Designing a nanobody against mitochondrial ribosomal protein L53

The starting design is a 125-residue nanobody, modelled against 39S ribosomal protein L53, mitochondrial-like, from Myida. Every structure and outcome here is a computed prediction, with no laboratory measurement behind it.

Target: MVFKPKHLSDIAKLSMVLKDFHLKPVKTLTFSFDPFESNTKSIRDCLQILTSKRVKREGAPRYKIDVRSDRSHPHIDVDFNDGHKIIFKTEHLKPYDVVSRLDVFCKAKDTSLGEADIALTKMAGKQKRKK

Starting nanobody: QVQLVESGGGSVQAGGSLRLSCAASGSISNIVLYGWFRQAPGKEREGVAALNAADGKAYYADSVKGRFTVSLDNAKNTVYLQMNSLKPEDTALYYCAAFDKNYLSNNHGHIFSYWGQGTQVTVSA

Numbering is sequential along each chain, with no antibody scheme. The nanobody's CDR3 lies along a target helix, with Phe99 against Leu47, Leu104 against Arg44 and Gln48, and the His110 backbone hydrogen-bonded to Arg44. Its Ile111 and Phe112 meet the target's loop residue Pro35. CDR1, CDR2 and framework Phe37 cover a neighbouring hydrophobic patch formed by target Phe33, Pro35, Phe36, Ile65 and Val67. All mutations are in the nanobody, and each candidate is built on, and compared with, the working design, the best so far.

1. Q: Is N102R/L104P/G109P/H110S predicted to be the better binder? A: Yes, and it becomes the working design. Gly109 only grazed target Arg44, whereas Pro109 rests on Ser38 and forms a backbone-to-backbone hydrogen bond with Lys41. Ser110 preserves the backbone bond to Arg44, and the nanobody's His108 adds another. Pro104 keeps the Gln48 contact but gives up Arg44, and Arg102 newly brushes Gln48. The prolines may stiffen CDR3 in a useful shape, though no mutation can be credited alone.

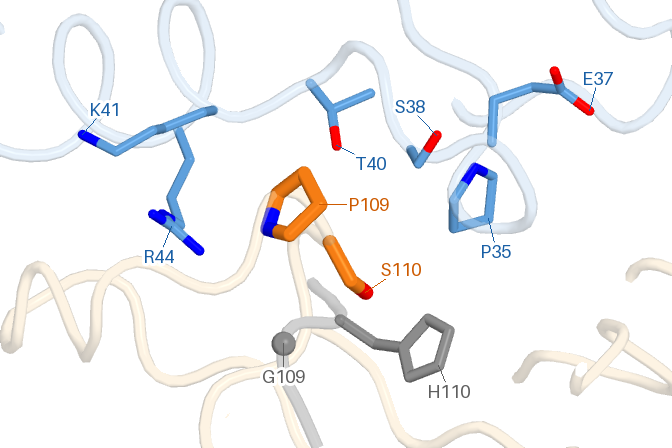
H110S and G109P near target Ser38, Lys41 and Arg44, with old side chains gray, new ones orange and target residues blue. These views use one predicted model apiece and draw its polar contacts as dashes; the discussion ignores those that don't recur across predictions.

2. Q: Should we expect S105I to bind better or worse? A: Neither; it is predicted to be about the same and is not kept. Ser105 skimmed target Arg44, while isoleucine lies against Asp45 and Ile49. The nanobody's Lys101 also moves away from the like-charged target Lys56. The contacts do not explain why these apparent gains bring no benefit.

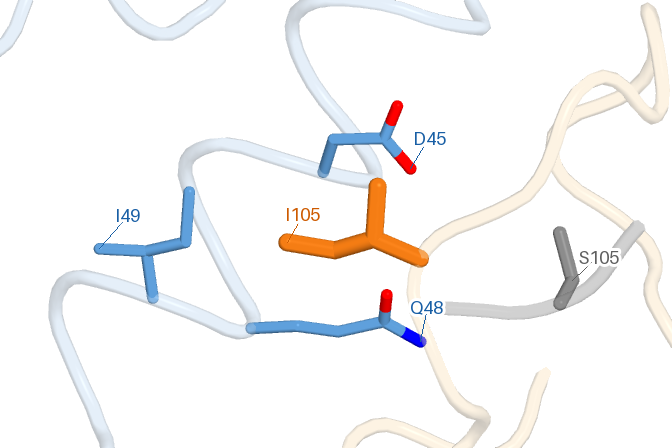
S105I beside target Asp45, Gln48 and Ile49, with the old binder laid onto the new pose.

3. Q: Does F99D compromise recognition of the target? A: Yes, severely in the prediction, so Phe99 stays. Its ring lay against target Arg44 and Leu47, and with aspartate the nanobody cannot be placed reliably. A short, charged side chain probably cannot replace that broad nonpolar surface, even near an arginine.

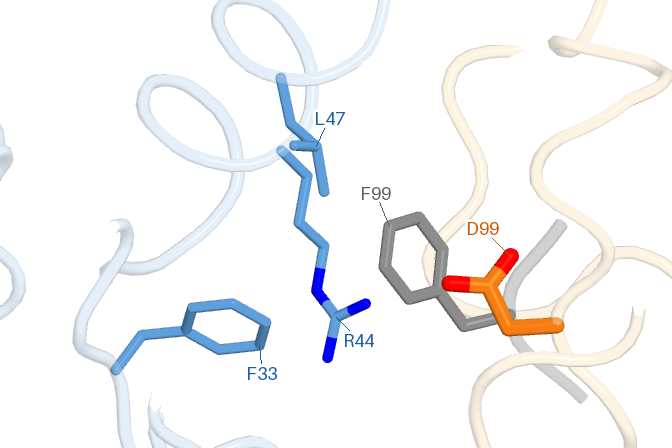
F99D with target Phe33, Arg44 and Leu47.

4. Q: Does F99V reduce binding? A: Yes, predicted binding falls sharply, and the candidate is dropped. Again no dependable arrangement emerges. Valine is hydrophobic but much smaller than phenylalanine, which suggests that covering target Arg44 and Leu47 also takes reach or a flat ring.

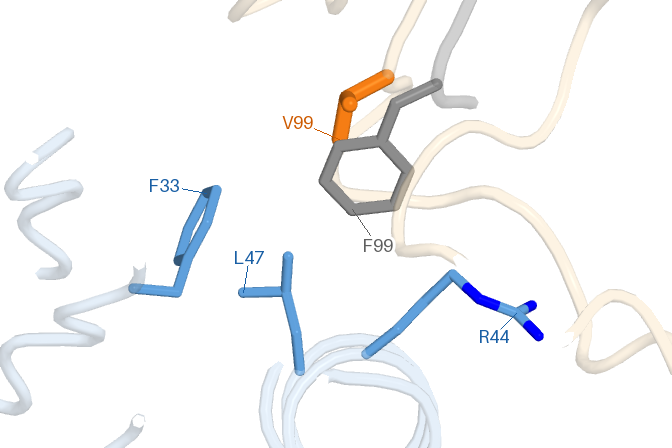
F99V with target Phe33, Arg44 and Leu47.

5. Q: Is P104Y a stronger binder? A: No, it is modelled as far weaker, so Pro104 remains. Proline rested against target Gln48, whereas Tyr104 bonds to it through its backbone, and the nanobody's Lys101 leaves target Lys56. These contacts do not account for the drop, though losing proline's restraint on the loop might.

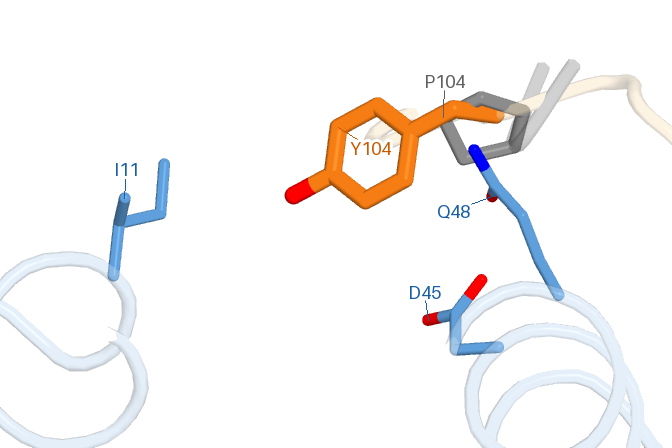
P104Y with target Ile11, Asp45 and Gln48.

6. Q: Is K101L predicted to be the better binder? A: Yes, and it is carried forward. Lys101 held a positive charge near target Lys56. Leucine removes that charge and settles against Leu47, while the backbone of the nanobody's Asp100 gains a hydrogen bond to Gln48. Since separating the lysines brought no improvement in earlier candidates, the new contacts probably matter.

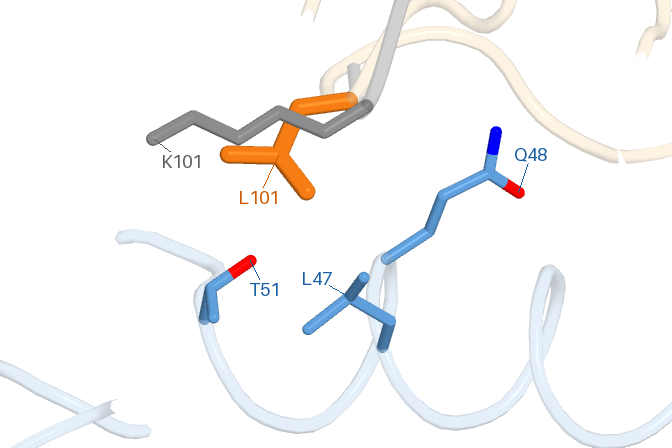
K101L beside target Leu47, Gln48 and Thr51.

7. Q: Should P104G/P109A/S110A/F112M bind better or worse? A: Far worse, by prediction, and it is set aside. Pro104 had brushed target Gln48, Pro109 had met Ser38 and bonded to the Thr40 and Lys41 backbone, Ser110 had bonded to Arg44, and Phe112 had covered Pro35. The variant has no trustworthy placement. Removing both prolines may loosen CDR3, but the lost aromatic ring could also be responsible.

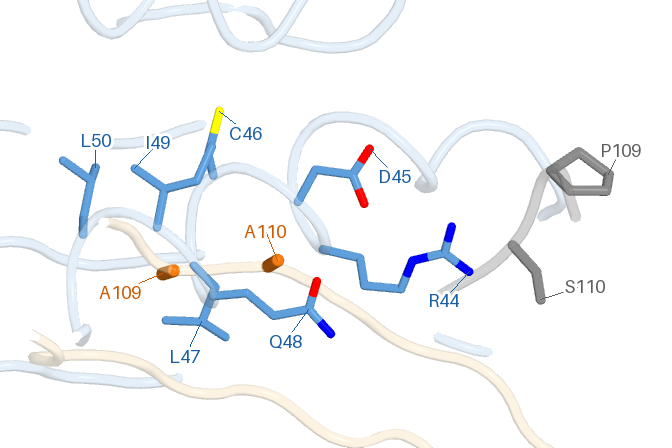
P109A and S110A near the target stretch from Arg44 to Leu50, with the variant laid onto the earlier design's pose.

8. Q: Does I111F/F112L compromise recognition? A: Yes, predicted recognition suffers badly, and neither mutation is kept. Ile111 nestled among target Phe33, Pro35, Thr40 and Arg44, its backbone bonded to Thr40, while Phe112 lay on Pro35. The variant's position is too uncertain to assign contacts. Both replacements are hydrophobic, so shape is the likely problem, at either position or both.

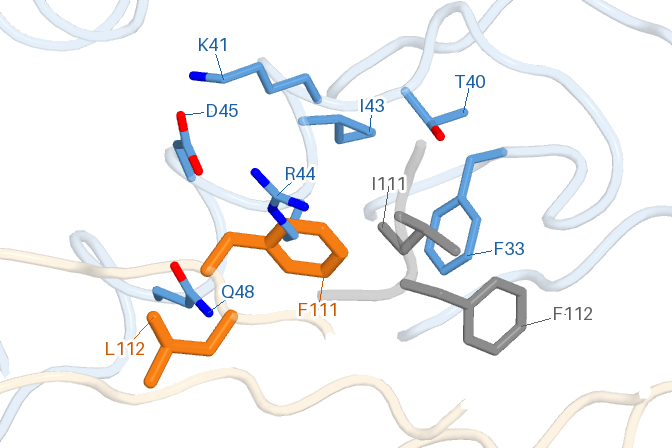
I111F and F112L near target Phe33, Thr40 and Arg44, with the variant laid onto the earlier design's pose.

9. Q: Does F99S reduce binding? A: Yes, computed binding drops steeply, and Phe99 is retained. In this working design the ring touches target Arg44, Leu47 and Gln48, and serine leaves no credible binding arrangement. Charged, hydrophobic and polar replacements have all fared poorly, pointing to the large ring as what they lack.

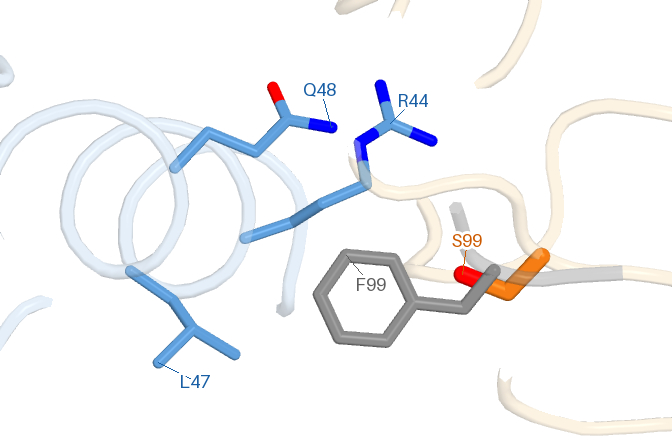
F99S with target Arg44, Leu47 and Gln48.

10. Q: Is Y103A a stronger binder? A: Yes, it is predicted to be stronger and becomes the working design. Position 103 bonds to target Gln48 through its backbone, which alanine does as well as tyrosine. The nanobody's Arg102 also gains a hydrogen bond to the backbone of target Thr51. Shedding the ring may let the loop settle more comfortably.

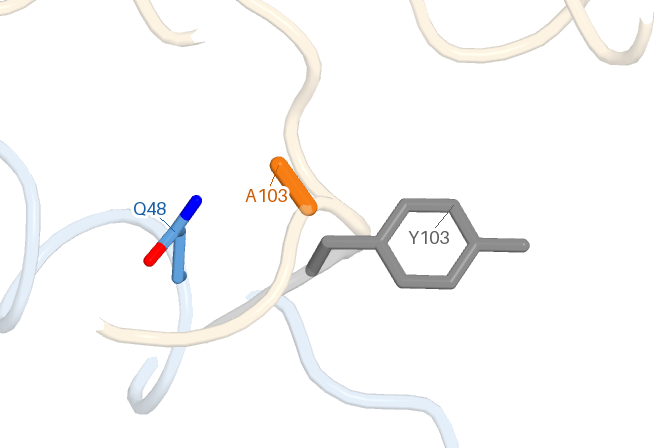
Y103A beside target Gln48.

11. Q: Is N52L/H108D predicted to be the better binder? A: Yes, and both mutations are adopted. Asn52 in CDR2 had no lasting contact, whereas leucine reaches target Val67. Asp108 keeps histidine's backbone bond to Arg44. Elsewhere in the nanobody, Leu33 leaves target Phe33 and Val67 and sits on Pro35, Ala50 also meets Pro35, and the Phe112 backbone bonds to Arg44. Leucine suits the nonpolar strand and aspartate may suit the positive helix, but their contributions are not separated here.

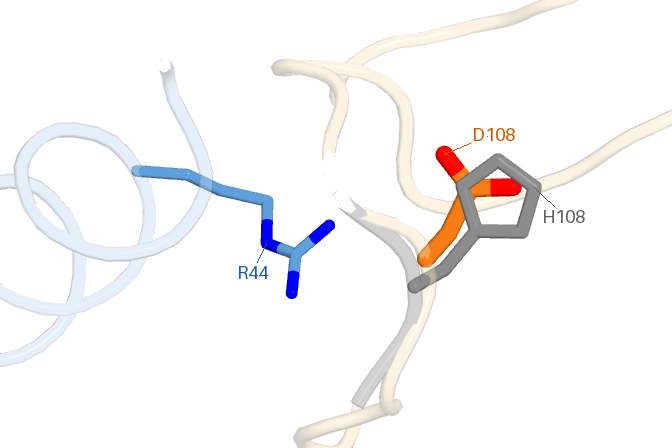
H108D beside target Arg44.

12. Q: Should Y59E/L101D/S105D/N107L bind better or worse? A: Much worse, as modelled, so it is discarded. The nanobody shifts, and position 59 trades target Val67 for Phe3. Asp101 loses leucine's hold on Leu47, Asp105 loses serine's light touch on Lys41 and Asp45, and position 107 drifts from Lys41 to Gln48. Putting carboxylates where nonpolar surfaces met is a plausible cause.

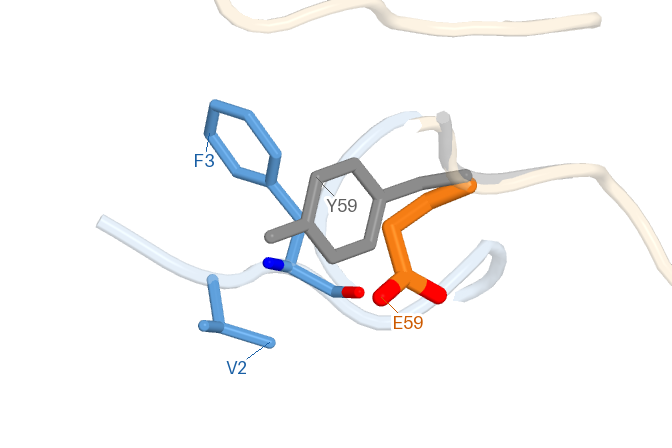
Y59E near target Val2 and Phe3, with the old binder laid onto the new pose.

13. Q: Does I28T/A53V/N107D/P109N compromise recognition? A: No, predicted recognition holds, and the working design stands. Positions 28 and 53 stay clear of the target, and 107 still skims Lys41. Asn109 keeps proline's contacts with Ser38, Thr40 and Lys41 and adds a backbone bond to Thr40, so proline seems replaceable here. The nanobody's Leu33 and Leu52 gain target Phe33 and Ile65, respectively, while Ala50 loses Pro35 and Phe112 loses Arg44.

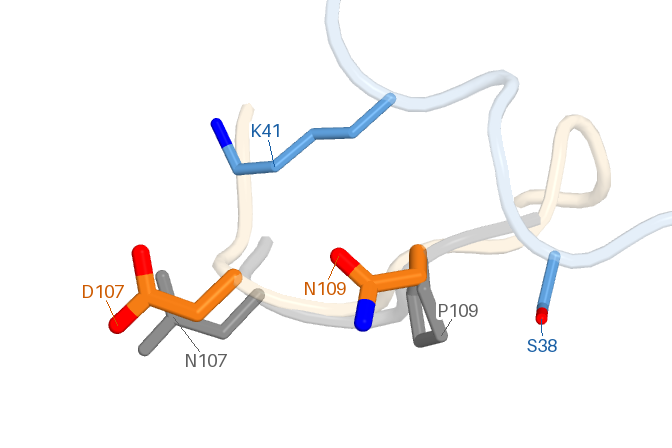
P109N and N107D beside target Ser38 and Lys41.

14. Q: Does L33Y/Y59N reduce binding? A: Yes, the predicted loss is large, and it is rejected. Tyr33 keeps leucine's contact with target Pro35 and reaches Val67, but Asn59 only grazes Phe36, Val67, Arg68 and Ser69, where tyrosine lay firmly on Val67. The nanobody's Leu52 also loses Val67, although Phe99 gains Gln48. Either crowding at 33 or the missing ring at 59 could be the cause.

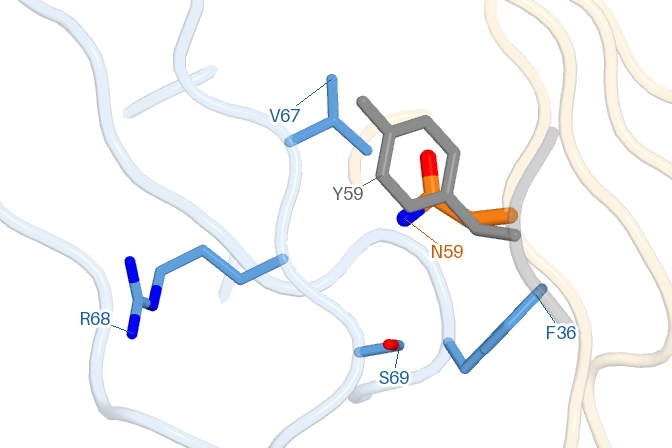
Y59N with target Phe36, Val67, Arg68 and Ser69.

15. Q: Is D108S a stronger binder? A: No, it is expected to bind about as well, so Asp108 stays. Serine makes the same backbone bond to target Arg44, though the nanobody's Ala50 loses Pro35 and Phe112 loses its Arg44 bond. Negative charge at 108 appears unnecessary, which hints that Leu52 mattered more in candidate 11.

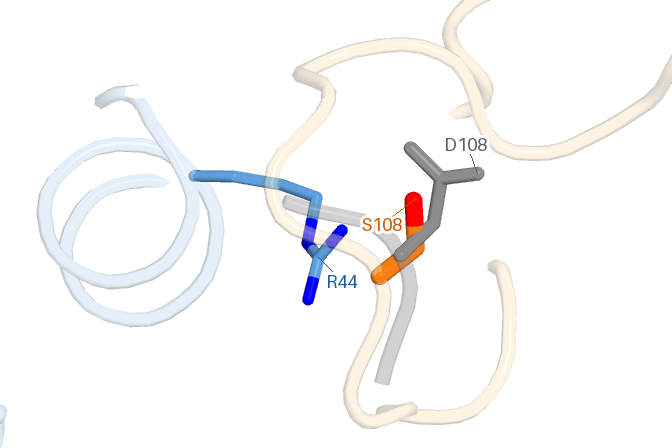
D108S beside target Arg44.

16. Q: Is D55N/D100S/N107D/D108S predicted to be the better binder? A: No, it is comparable and is not adopted. Position 55 remains off the target, 107 still brushes Lys41, and 100 and 108 keep their backbone bonds to Gln48 and Arg44. The same Ala50 and Phe112 contacts disappear as in candidate 15. Side chains probably matter less where the backbone does the bonding.

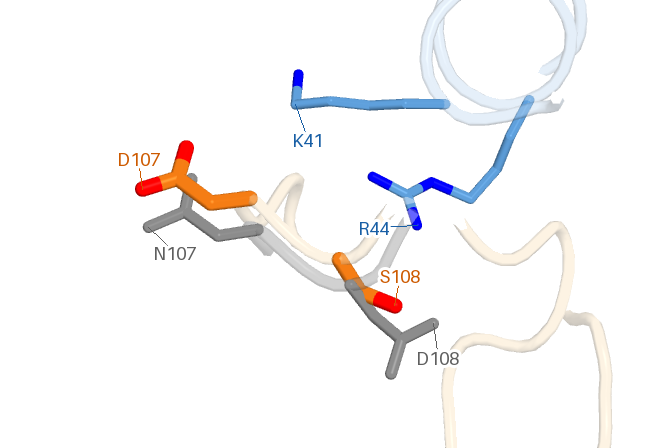
D108S and N107D beside target Lys41 and Arg44.

The best design overall is candidate 11, which carries N52L/K101L/N102R/Y103A/L104P/H108D/G109P/H110S. It is predicted to bind far better than the start, with a confidently modelled interface.

Final nanobody: QVQLVESGGGSVQAGGSLRLSCAASGSISNIVLYGWFRQAPGKEREGVAALLAADGKAYYADSVKGRFTVSLDNAKNTVYLQMNSLKPEDTALYYCAAFDLRAPSNNDPSIFSYWGQGTQVTVSA

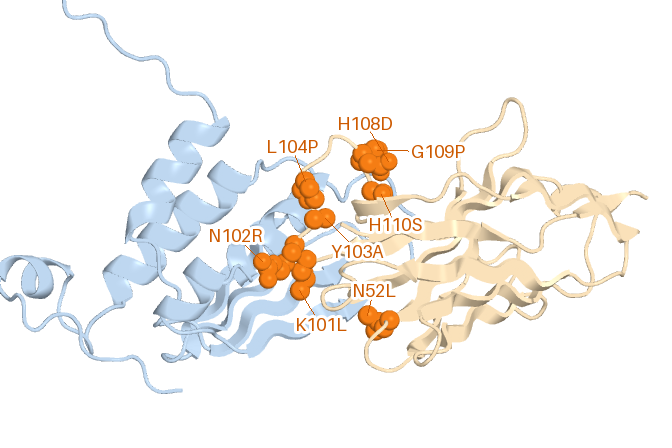
The whole final complex, with the target pale blue, the binder pale orange and side chains that differ from the start as orange spheres.

For this target, the predictions favor nonpolar cover over two areas. On the helix around Arg44 and Leu47, the nanobody does best with a large ring at Phe99 and a leucine at 101. On the patch spanning target Phe33, Pro35, Phe36, Ile65 and Val67, the favored set is the nanobody's Val32, Leu33, Phe37, Ala50, Leu52, Tyr59, Ile111 and Phe112, although these were changed only in groups or left untested.

The predictions also favor a CDR3 shaped to offer backbone hydrogen bonds to target Thr40, Lys41, Arg44 and Gln48, with alanine at 103 and proline at 104. Nanobody positions 100, 105, 107, 108 and 109 tolerate some variation. The changes to avoid are shrinking Phe99, placing tyrosine at 104, reshaping the Ile111 and Phe112 pair and, less certainly, leaving lysine at 101 or making positions 59 and 101 polar or acidic.